Scientist: The target is an actinomycete protein with a PadR transcription regulator N-terminal domain: MENLGRITPATAMVLEVLLSVDSVWGLQVVKDVGKKPGTVYPILDRLEAAGWVQGEWDSTEERKGPRRRYYRLVAEARPLASEYVKVQQAKAPSPASRPSPVMSEEQWCGA

The starting design is a 69-residue minibinder: DEEEEEEERTNEVFDAAEEEAKRARSDRSFRRIMRRFLRNYRRRFGSPASERAFAIFMMDFWAEFRARQ

In silico complex, binder last:
């Protein structure tokens, strides 16, 4: 398992989602994070390459058709990921009290 | 910085591929579209890791899109 070093806010958001579940489909991560797939999927792939995340293809007989790829944090990585998220939340871009949950609605009305 | 620019370029390709894949009428047609975009992706970005992420997204997208049909 490789050291992630400095991570971006988007990466911290992905880690936070992964911490909240046992495993999760990549498109669900996209929905939960509120970023585009082109932002989220490379993060998931980098986390997997670094050994923090394990991805597995699943085959659902109920759905027939292409498989979905599910991701989960490696057990060893969970406490470390929690630390990254806590540090990121303490540093959250809240310069002088700007609330910013997932996306600031005040900055992009209707977006 | 450079990651932000790469992110934006990556999102443009993901968006374009998604839009074209919505027009696929069969698994065979979808695979042809995906293969073409993967080739273009490799040429533009040159990273096997980025290519892998794109391929996974395309497969997930197709699974979700077909499930809603």

How does it sit?

Colleague: On its first and third helices. In helix 1, E7, T10, N11, F14 and D15 meet the target between K36 and Y41. In helix 3, A53, I56, F57 and D60 surround target Y41, while R52 and E64 form salt bridges. All structures and outcomes here are computed, and none has been tested experimentally.

Scientist: What does E18M do as a first step?

Colleague: Predicted binding is essentially unchanged, so the starting design remains the parent sequence. Neither glutamate nor methionine at this helix 1 position keeps contact with the target.

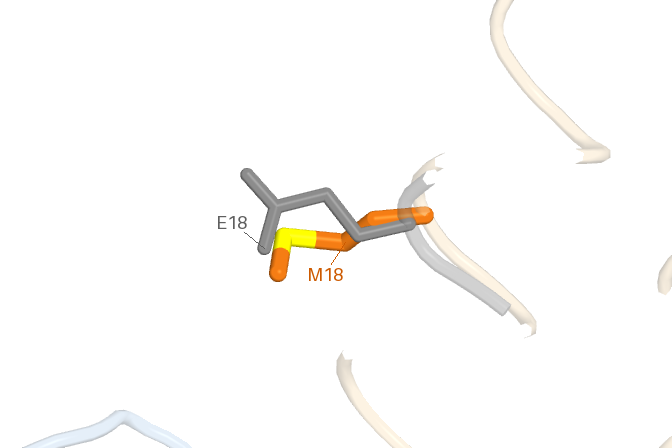
E18M has no target residue near enough to draw; close-ups show old side chains in gray, new ones in orange and target residues in blue. Only one of the repeated predictions is pictured each time, with dashes for its possible hydrogen bonds; some don't hold up in repeat predictions, and the text doesn't count them.

Scientist: And K22A+R23E?

Colleague: The modelled interaction gets weaker, and the pair is dropped. Both helix 1 positions stay clear of the target before and after, so contacts don't explain it. The shift toward negative charge might matter indirectly.

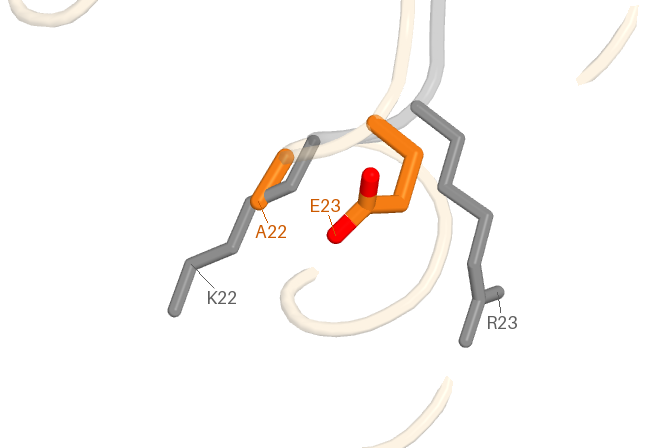
K22A+R23E, with no target residue close enough to show.

Scientist: What about A53Y+F61I?

Colleague: Predicted binding stays about level, and neither is kept. In helix 3, tyrosine meets target Y41, P42 and D45 just as alanine does, and either residue at 61 only grazes target L27. Binder N11 and D60 each lose a hydrogen bond, at no evident net cost.

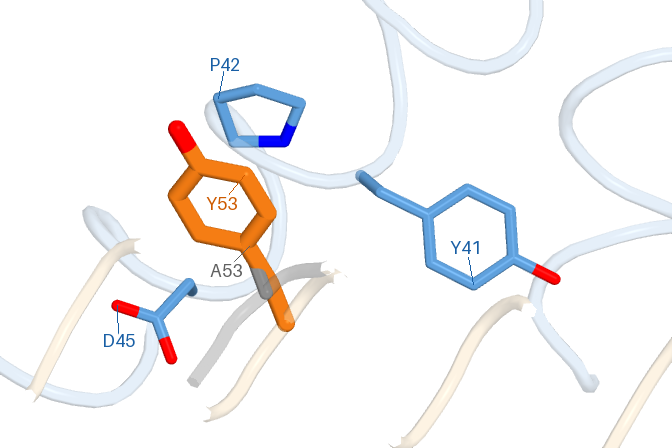
A53Y with target Y41, P42 and D45.

Scientist: How does R68Q fare?

Colleague: It makes no real difference to predicted binding and is left out. At the end of helix 3, neither arginine nor glutamine engages the target.

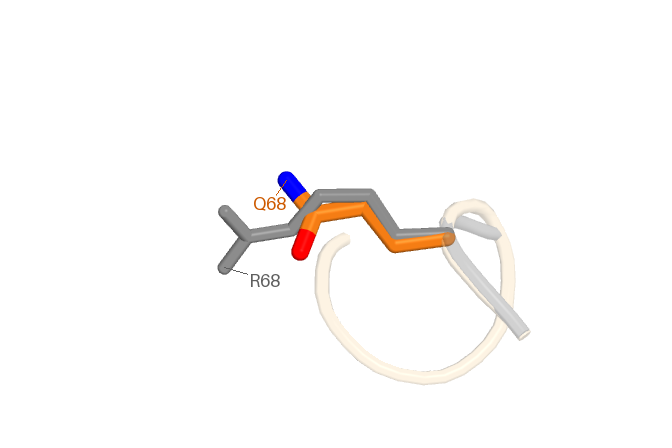
R68Q, with no target residue within drawing range.

Scientist: Suppose we take F57I+D60E.

Colleague: That is expected to be a much weaker binder, so it is discarded. In the parent sequence, binder F57 rests against target L27, P37 and Y41, and D60 hydrogen-bonds to target W25, Y41 and the R69 backbone. The variant has no reliable modelled placement. Losing the ring or lengthening the acid could each spoil the fit, but this step can't separate them.

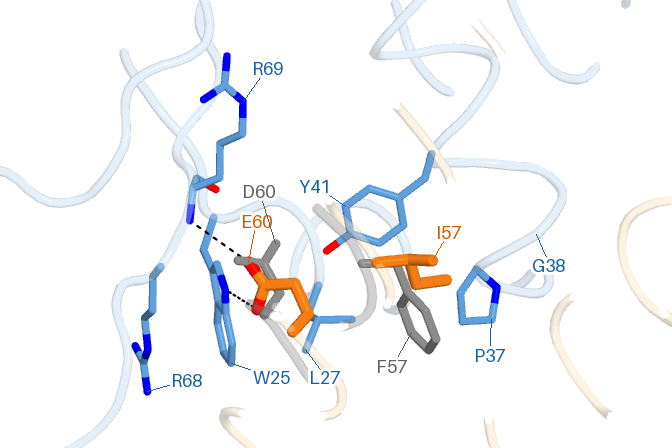
F57I+D60E with target W25, L27, P37, Y41 and R69 among the residues drawn.

Scientist: And F57M alone?

Colleague: Predicted binding is reduced, and phenylalanine stays. Methionine keeps target P37 and Y41 but loses L27. Binder residues 14, 18 and 61 gain contacts, while E7 and T10 lose theirs. I infer that a broad, rigid ring seats the binder on this hydrophobic patch better than a flexible chain.

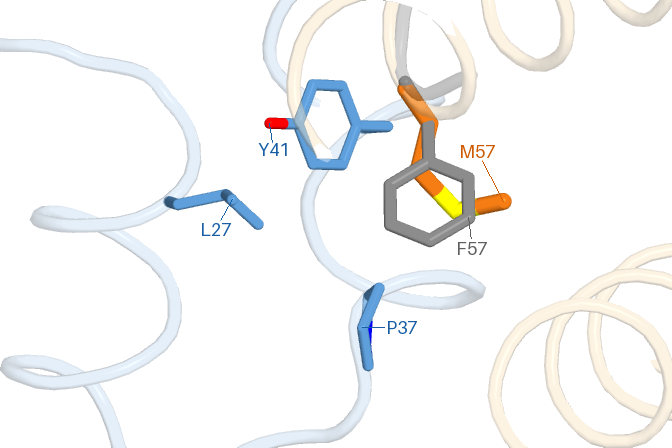
F57M beside target L27, P37 and Y41.

Scientist: What happens with F14H+F61M?

Colleague: The modelled interaction holds about steady, and the parent sequence stands. Histidine retains target P37 and G38 but no longer reaches Y41. Methionine only brushes target L27, as phenylalanine does, and binder M59 picks up target P66. A smaller, more polar ring seems tolerable at 14, at least in this pair.

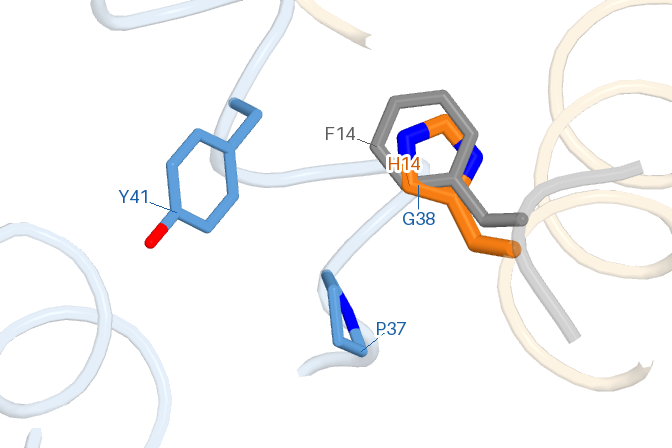
F14H beside target P37, G38 and Y41.

Scientist: What does D60R do?

Colleague: Predicted binding falls sharply, and the mutation is rejected. The variant finds no dependable position on the target, so its contacts can't be read. Aspartate is short and accepts hydrogen bonds, whereas arginine is long, positive and a donor. It probably can't fit the site formed by target W25, Y41 and the R69 backbone.

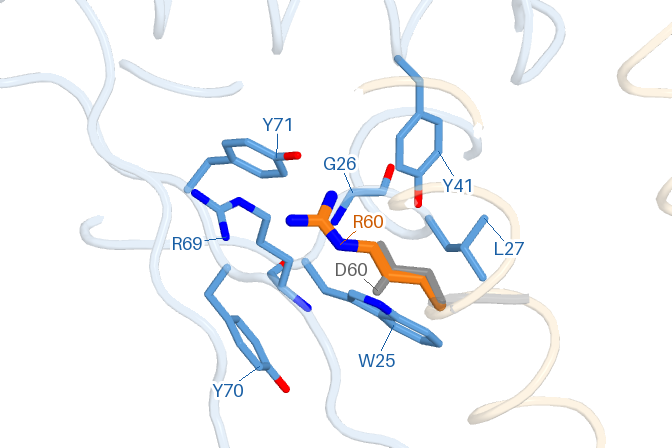
D60R laid onto the earlier design's pose, with target W25, L27, Y41 and R69 among the residues drawn.

Scientist: How about T10V?

Colleague: The modelled interaction gets stronger, and T10V joins the parent sequence. Both side chains lie against target G38, and the only contact change is that binder N11 loses its hydrogen bond to the target T39 backbone. That doesn't explain the gain. Replacing a hydroxyl with a methyl may suit the surface that glycine leaves exposed.

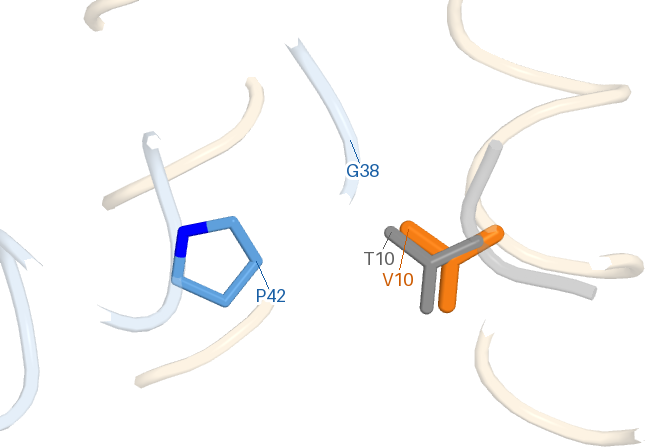
T10V with target G38 and P42.

Scientist: And A49G on that background?

Colleague: Predicted binding is about the same, so alanine stays. Either residue at this helix 3 position only skims target D45, leaving little contact to lose with the methyl.

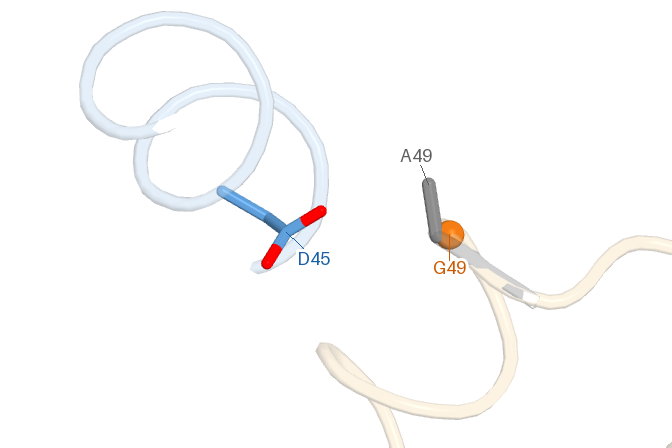
A49G near target D45.

Scientist: What comes of N11D?

Colleague: It is expected to be a weaker binder and isn't kept. Asparagine touches target K36 and G38 and hydrogen-bonds to T39 and the G38 backbone. Aspartate retains only the K36 contact, and binder E7 also lets go of T39. The neutral amide can both donate and accept hydrogen bonds, which likely suits this loop-to-helix junction better than a carboxylate.

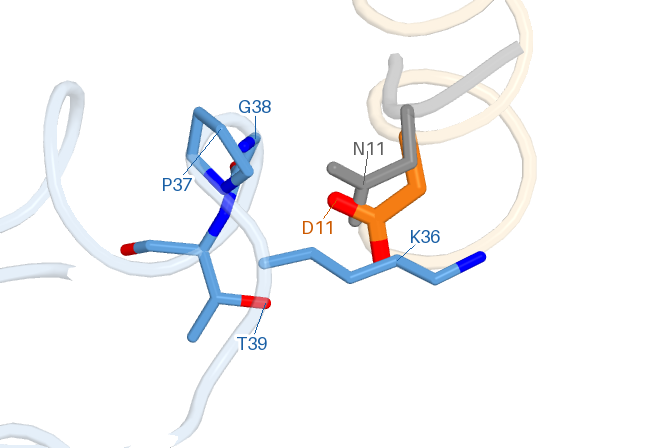
N11D with target K36, P37, G38 and T39.

Scientist: What about M59I+F61Y?

Colleague: Predicted binding is reduced, so both are set aside. Isoleucine meets target W57 as methionine does, tyrosine remains at the fringe of target L27, and binder N11 even regains its bond to the T39 backbone. The contacts offer no explanation, and neither mutation can be singled out.

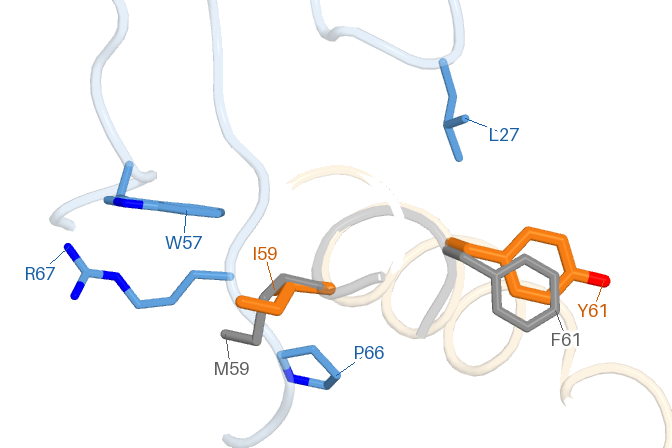
M59I+F61Y with target L27, W57, P66 and R67.

Scientist: And N11L+F14L?

Colleague: The modelled interaction gets far weaker, and the parent sequence is retained. Both leucines touch only target G38. Position 11 loses its hydrogen bonds and target K36, position 14 loses target P37 and Y41, and binder V10 comes off G38. Removing both amide and ring apparently loosens helix 1, though their shares are unknown.

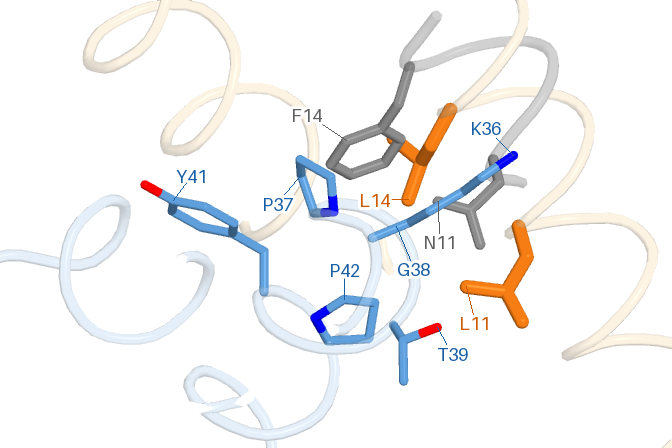
N11L+F14L with target K36, P37, G38, T39, Y41 and P42.

Scientist: What does F14Y do?

Colleague: Predicted binding is improved, and F14Y is carried forward with T10V. Tyrosine covers target P37, G38 and Y41 just as phenylalanine does, consistent with a ring suiting this surface. Its hydroxyl shows no new hydrogen bond, and binder D60 loses touch with target W25, so the contacts leave the gain unexplained.

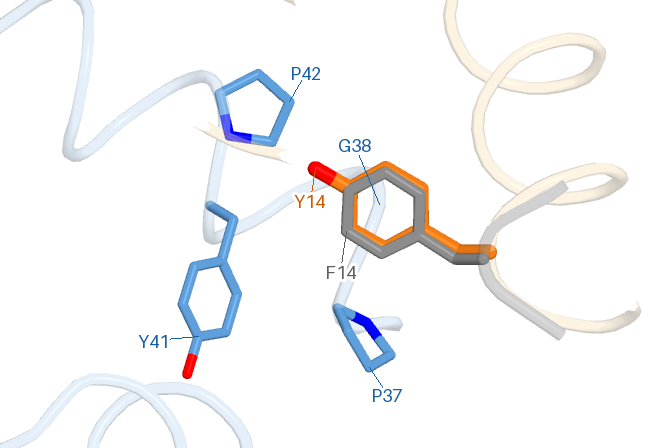
F14Y with target P37, G38, Y41 and P42.

Scientist: How does Y14M+I56K turn out?

Colleague: We expect a far weaker binder, and neither mutation stays. Methionine loses target Y41. Lysine gives up isoleucine's contact with target W57 and forms salt bridges to target D45 and E48, but sits near the like charge of target R69. Binder D60 regains target W25, while N11 loses its bond to T39 and A53 leaves D45. The new salt bridges seemingly can't repay the lost hydrophobic contact, though either mutation could be responsible.

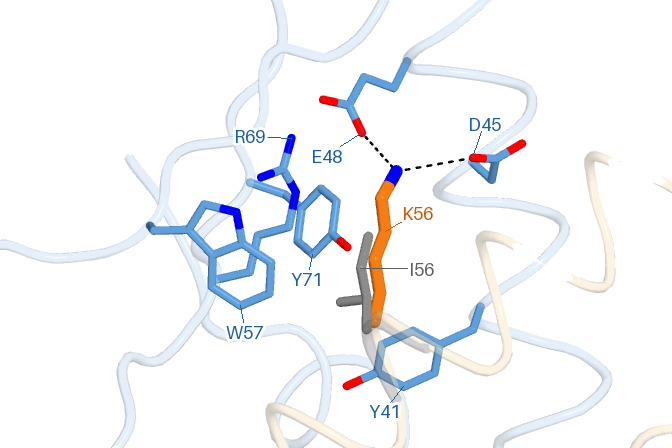
I56K with target Y41, D45, E48, W57, R69 and Y71.

Scientist: And E3R?

Colleague: There is no appreciable change in predicted binding, so it isn't adopted. Glutamate, early in helix 1, has no lasting target contact, and arginine just grazes target T8. Binder D60 recovers its bond to target W25 without an evident benefit.

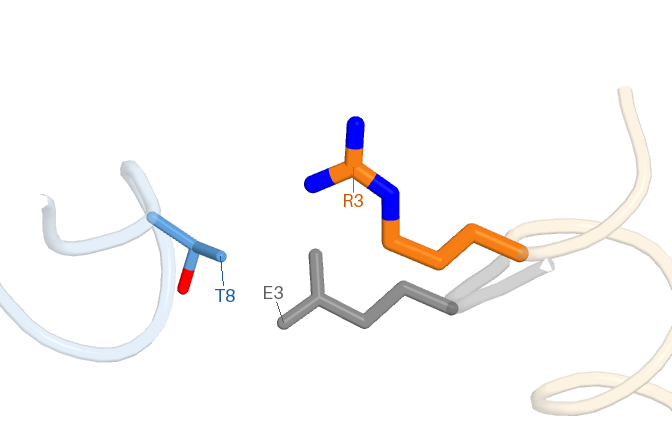
E3R near target T8.

Scientist: What about D1S+M59E?

Colleague: This is expected to be a stronger binder, and both mutations enter the parent sequence. Glutamate keeps methionine's contact with target W57 and adds a salt bridge to target R67. Binder A63 also reaches R67, and D60 settles against target W25. Position 1 stays off the target either way, so the salt bridge is the likelier cause, although M59E isn't seen alone.

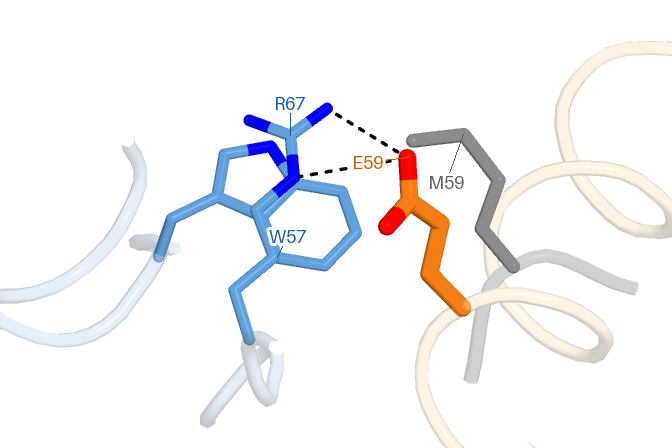
M59E with target W57 and R67.

Scientist: And E7L+D27A?

Colleague: The modelled interaction weakens, and the pair is dropped. Leucine still touches target T39 but can't make glutamate's hydrogen bond to it. In helix 2, alanine loses aspartate's faint contact with target K64, G65 and P66. Either loss could contribute.

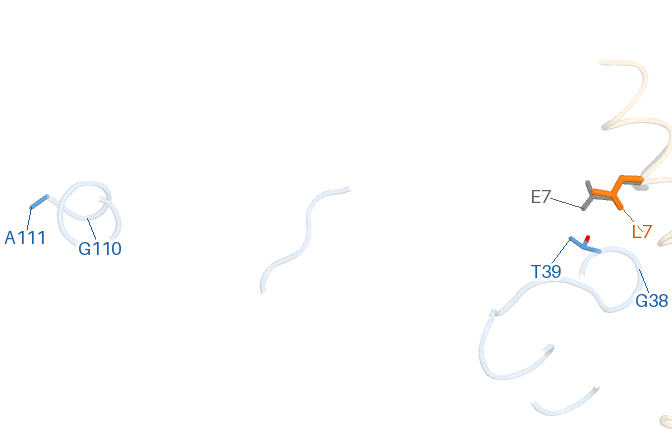
E7L with target G38, T39, G110 and A111.

Scientist: Which design comes out best overall?

Colleague: The one with D1S+T10V+F14Y+M59E, whose predicted binding is much improved over the start: SEEEEEEERVNEVYDAAEEEAKRARSDRSFRRIMRRFLRNYRRRFGSPASERAFAIFMEDFWAEFRARQ

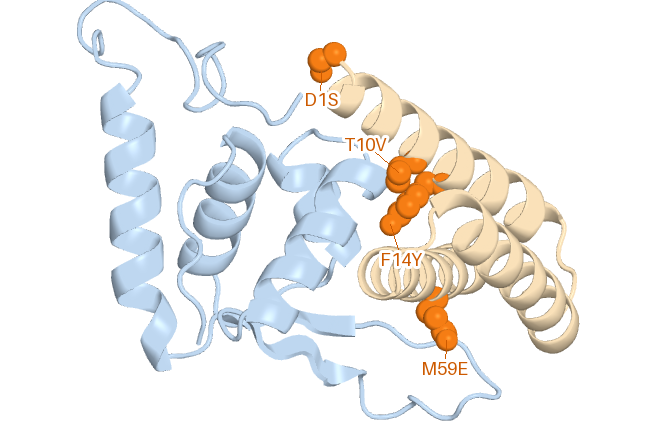
The final complex, with the target in pale blue, the binder in pale orange and side chains that differ from the start as orange spheres.

Scientist: So what does this target want from a binder?

Colleague: On helix 1, the predictions favor valine at 10 against target G38, asparagine at 11 bonding to G38 and T39, and a ring at 14, preferably tyrosine, over target P37, G38 and Y41. Glutamate at 7, bonding to T39, is probably worth keeping.

On helix 3, they favor phenylalanine at 57 across target L27, P37 and Y41, and aspartate at 60 bonding to target Y41, W25 and the R69 backbone. With less certainty, since the evidence comes from pairs, they favor hydrophobic isoleucine at 56 and glutamate at 59 facing target R67. Binder R52 and E64 add salt bridges but are never varied.

The predictions argue against arginine at 60, aspartate at 11 and methionine at 57, and against pairs that remove the ring at 14 along with the amide at 11 or the isoleucine at 56. The substitutions at peripheral positions 3, 18, 49 and 68 change little, but K22A+R23E cautions that residues off the interface can still affect predicted binding.